The surface that this nanobody covered on its target, small ribosomal subunit protein bS6c from Prymnesiophyceae, was a largely hydrophobic patch of strands bordered by loops, including a stretch near the C terminus. All structures and binding effects described here were predicted by computation, and none was measured.

Target sequence: MQEELKMYELVLFFKISLTEQELKTKIERYRDFLTGKGSQVMVKNNGKISIAYAIKNFDTAMYIQMIYLGNGQVIKQLDTELQRDESLLRFVTTKLLEQSVPEMFVKV

Starting nanobody: EVQLVESGGGVVQPGRSLRLSCAASGFSLSSNGVHWVRQAPGKGLEWIGYISDDGQTLYNPSLKSLVTISRDDSTNTLYLQMNSLRAEDTAIYYCAKAKNPGGFLLSPGGEYYWGKGTLVTVSS

Numbering ran sequentially along each chain, without an antibody scheme. The binder's CDR2 lay against target Q40, M42 and V43, its CDR3 reached target M7, I67 and M104, and binder H35, V37, L45, W47, Y112 and W114 surrounded target F105. This design was the first to serve as the current lead.

Trial 1 combined Q56L in CDR2 with L106F in CDR3. Q56 had touched target M42 and hydrogen-bonded to the backbone of V43, while L106 had rested on target M7 and I67. The pair greatly underperformed in silico. L56 only grazed the target, F106 met target L96 instead, and binder F104 gained contact with target Q65. Losing the hydrogen bond was one plausible cost.

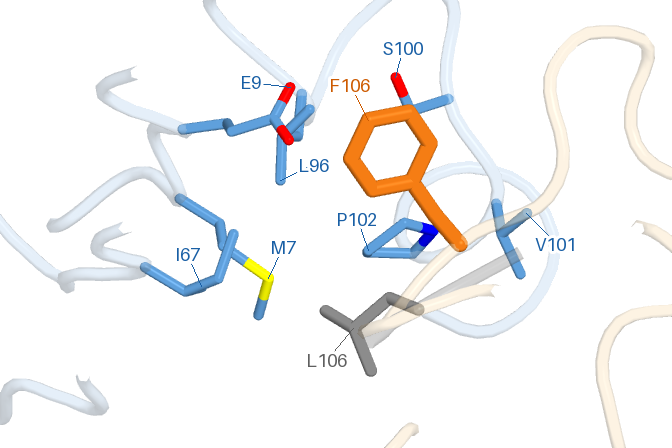
L106F near target M7, I67 and L96, with the old side chain gray, the new one orange and target residues blue. Throughout, dashed lines are the polar contacts of just the one model drawn; the discussion ignores those that don't recur across predictions.

Trial 2 introduced L58E in CDR2 and G103Y in CDR3. L58 had nestled among target M7, Q40, M42 and L69, and G103 had skimmed target K44 and Q65. These mutations were expected to reduce affinity sharply, and no reliable binding arrangement emerged. A charge in nonpolar surroundings or a bulky ring replacing glycine could have been responsible.

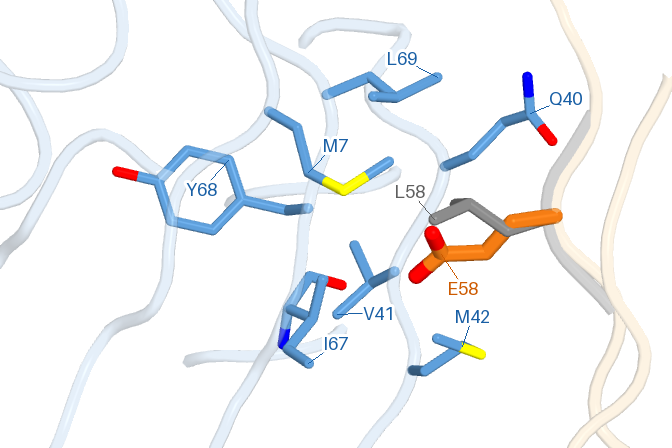
L58E laid onto the earlier pose, among target M7, Q40, M42 and L69.

In trial 3, Q56I alone replaced the glutamine touching target M42 and V43. It underperformed the current lead by a wide margin in silico, leaving the pose uncertain. Isoleucine's side chain cannot hydrogen-bond, which suggested that hydrophobic bulk was no substitute for the link to the target backbone.

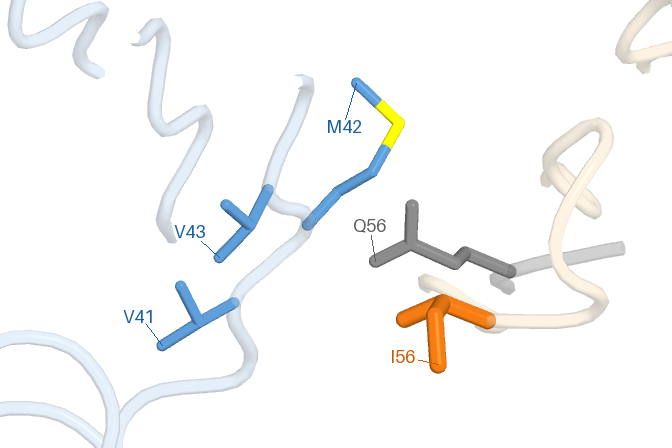
Q56I beside target V41, M42 and V43.

Trial 4 made Q56Y, next to target M42 and V43, and L106Y, where leucine had touched target M7 and I67. The combination was expected to reduce affinity. Y56 lay against both neighbors without the hydrogen bond, Y106 met target M104, and binder L105 picked up target M7. The new packing may have compensated only partly.

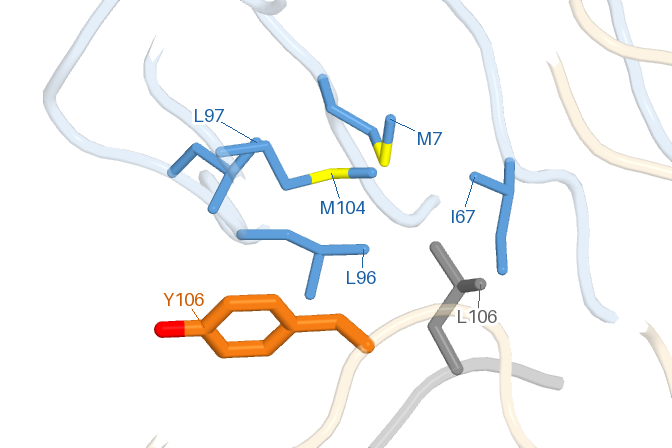
L106Y with target M7, I67, L96 and M104.

Trial 5 paired Y59L in CDR2 with G110Y in CDR3. The backbone of Y59 had hydrogen-bonded to target Q40, whereas G110 had no lasting contact. In silico, the variant underperformed. The bond survived, Y110 brushed target M104, and binder F104 reached target Q65, so the contacts left the decline unexplained.

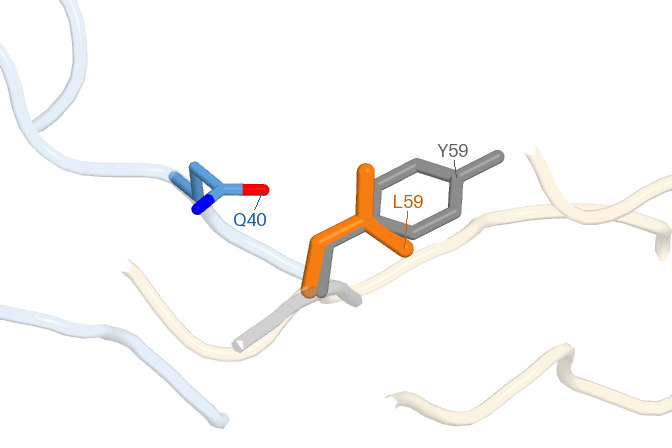
Y59L beside target Q40.

Trial 6 tested Q56M, at the contact with target M42 and V43, alongside G110L, at a glycine with no steady partner. They were expected to reduce affinity greatly. The binder could not be placed with confidence, perhaps because methionine, although similar to glutamine in length, lacks its amide.

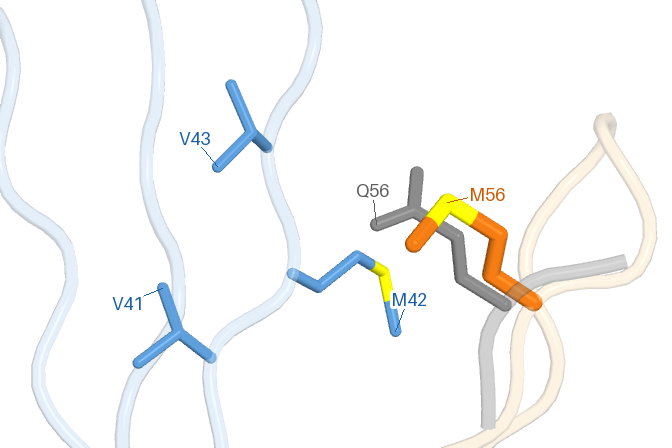
Q56M near target V41, M42 and V43.

In trial 7, N100D changed a CDR3 residue that made no persistent target contact. Predicted affinity was essentially unchanged, and the mutation was not kept. The aspartate also lacked a partner, probably explaining why its charge mattered little.

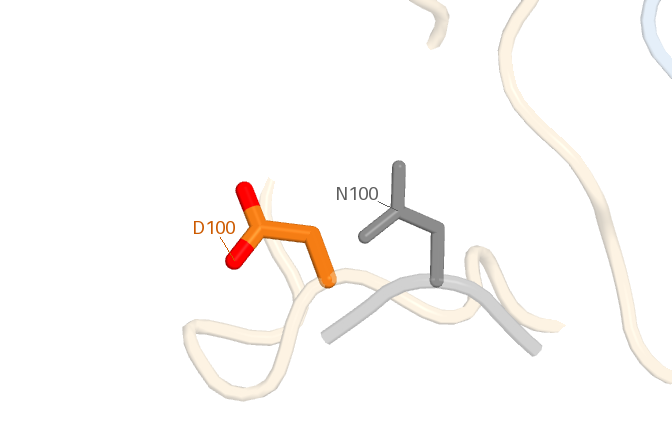
N100D, with no target residue near enough to draw.

Trial 8 brought Y50I and T57M into CDR2, where Y50 had leaned on target M42 and T57 had grazed target Q40 and M42. This design underperformed in silico. Both replacements preserved those contacts, and binder S52 also reached M42. The contacts offered no clear cause, though losing the aromatic ring may have mattered.

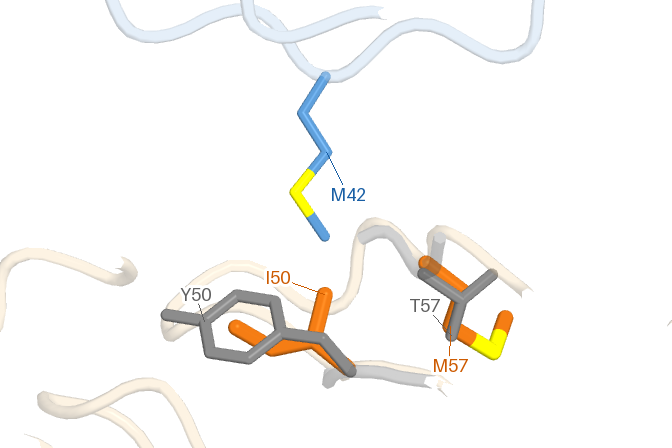
Y50I and T57M around target M42.

Trial 9 used Y50F to remove just the hydroxyl from the ring against target M42. The mutation was expected to enhance affinity, and the variant became the current lead. F50 still touched M42, and binder F104 gained target Q65. A less polar ring of nearly the same shape plausibly suited the methionine.

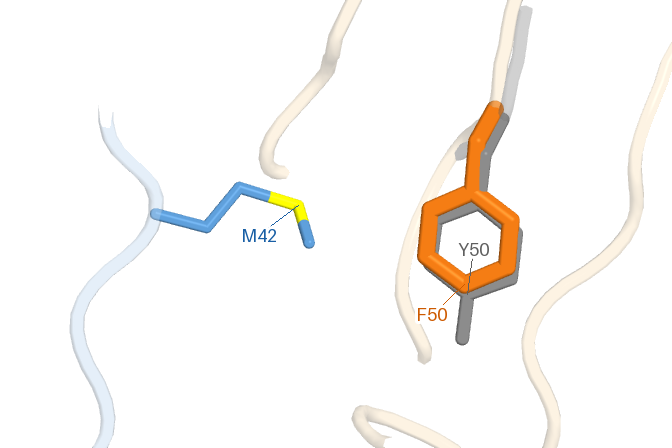
Y50F against target M42.

Trial 10 made F104N and L106D in CDR3. In the current lead, F104 spanned target M42, V43, K44, Q65 and I67, and L106 touched target M7. The variant underperformed severely in silico. Neither new residue held a steady contact, and the pose shifted, probably because small polar groups could not replace the hydrophobic packing.

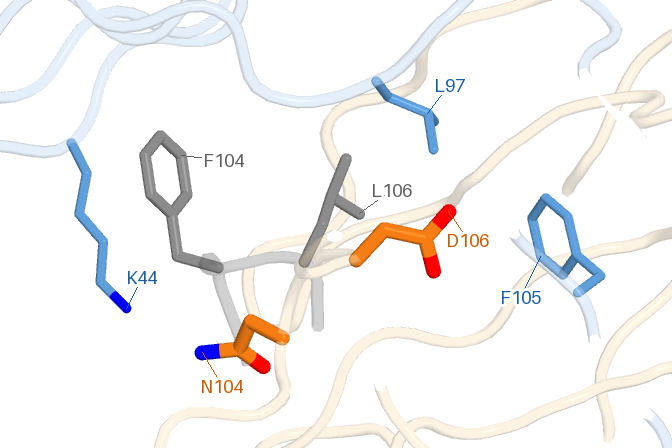
F104N and L106D with target K44, L97 and F105, the old binder laid onto the new pose.

In trial 11, L58K put a positive charge where leucine had touched target Q40, V41 and M42. It was expected to reduce affinity. The binder adopted a different pose, with K58 against target V106. As with L58E, the original site seemed unsuited to a charge.

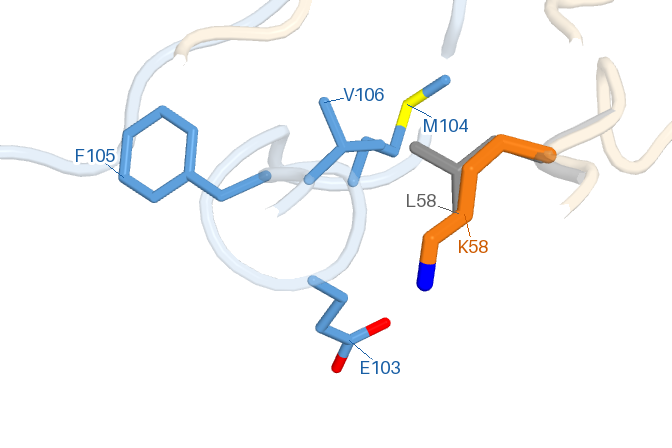
L58K near target F105 and V106, the old binder laid onto the new pose.

Trial 12 joined H35L, at a CDR1 contact with target F105, to Q56N, which shortened the side chain touching target M42 and V43. In silico, the pair heavily underperformed the current lead, and no dependable pose resulted. Asparagine's amide may have fallen short of the V43 backbone, although H35L could also have contributed.

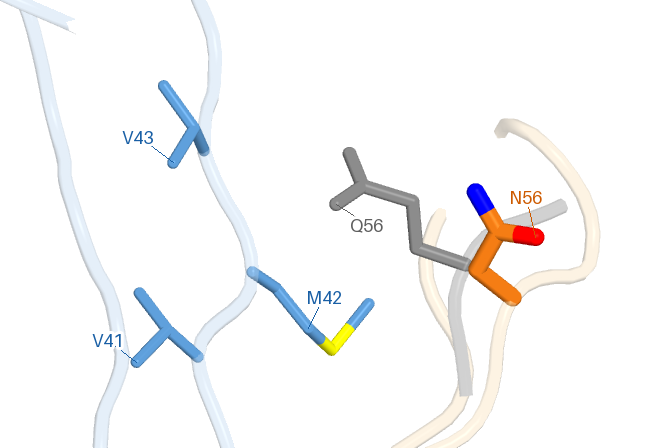
Q56N alongside target V41, M42 and V43.

Trial 13 combined T57A with S107R in CDR3. T57 had only brushed target Q40 and M42, and S107 had no stable contact. The variant outperformed the current lead in silico and replaced it. A57 remained marginal and R107 found no steady partner, so the contacts did not explain the gain.

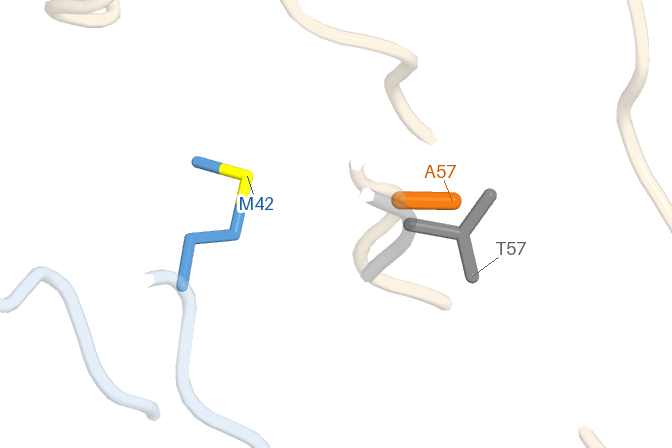
T57A next to target M42.

Trial 14 altered neighboring CDR3 residues through L105V and L106P. By then L105 lacked a steady contact, while L106 touched target M7. Together the mutations were expected to enhance affinity, and both were carried forward. V105 met target I67 and L96, P106 covered target M7, M42 and I67, and binder L58 also reached I67. Compact side chains and proline's rigidity may have seated the loop more closely, but neither mutation was tested alone.

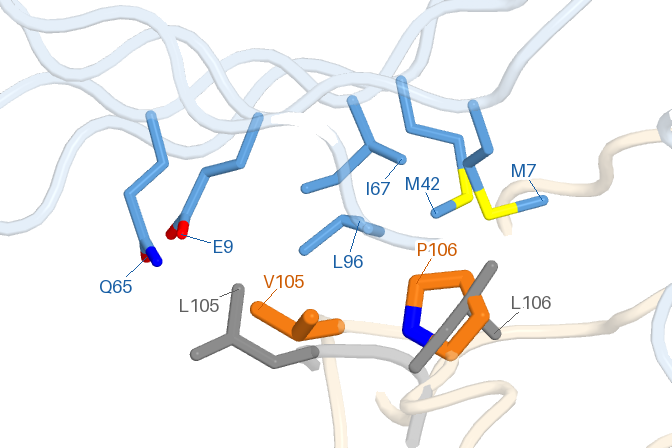
L105V and L106P among target M7, M42, I67 and L96.

Trial 15 tried H35M, at the contact with target F105, and A57V, where alanine had skimmed target Q40 and M42. The result underperformed in silico. Both positions retained their contacts, leaving no evident reason.

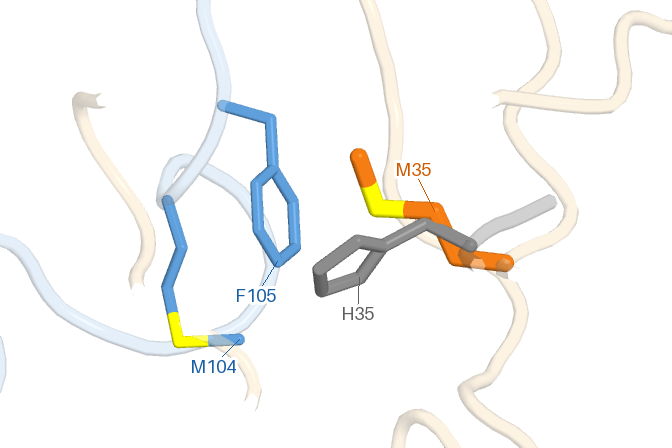
H35M beside target M104 and F105.

In trial 16, F104R replaced the ring lying across target M42, V43, K44, Q65 and I67. This was expected to reduce affinity steeply. R104 hydrogen-bonded to target N46 but sat near the like charge of target K44. Binder D53 and D54 formed salt bridges with K44 and binder S52 hydrogen-bonded to it, while V105 lost target L96. The added polar contacts apparently could not offset the repulsion and lost packing.

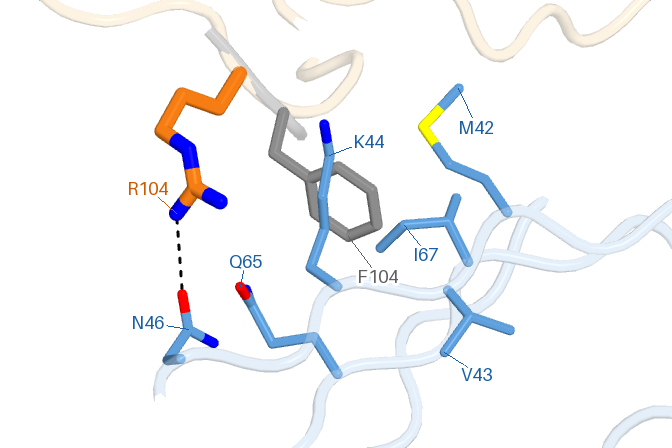
F104R with target M42, K44, N46, Q65 and I67.

The best design overall came from trial 14 and carried Y50F, T57A, L105V, L106P and S107R. It far outperformed the starting nanobody in silico, with a confidently modelled interface.

Final nanobody: EVQLVESGGGVVQPGRSLRLSCAASGFSLSSNGVHWVRQAPGKGLEWIGFISDDGQALYNPSLKSLVTISRDDSTNTLYLQMNSLRAEDTAIYYCAKAKNPGGFVPRPGGEYYWGKGTLVTVSS

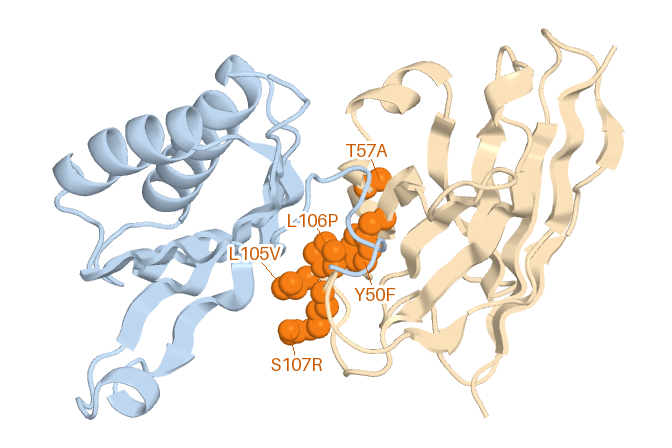
The whole final complex, with the target pale blue, the binder pale orange and the mutated side chains as orange spheres.

The predictions favored a binder that covered the target's hydrophobic strands while keeping hydrogen bonds beside them. In CDR2, that meant phenylalanine at 50 against target M42, glutamine at 56 reaching the target V43 backbone, and nonpolar leucine at 58. In CDR3, it meant an aromatic ring at 104 and the compact V105 and P106 pair over target M7, M42, I67 and L96. Binder H35, W47 and their hydrophobic neighbors continued to enclose target F105, while A57 and R107 were supported only as a pair. The predictions disfavored every variant that replaced Q56 or H35, put a charge at 58, 104 or 106, or placed an aromatic ring at 106, although many of those variants carried a second mutation that may have shared the cost.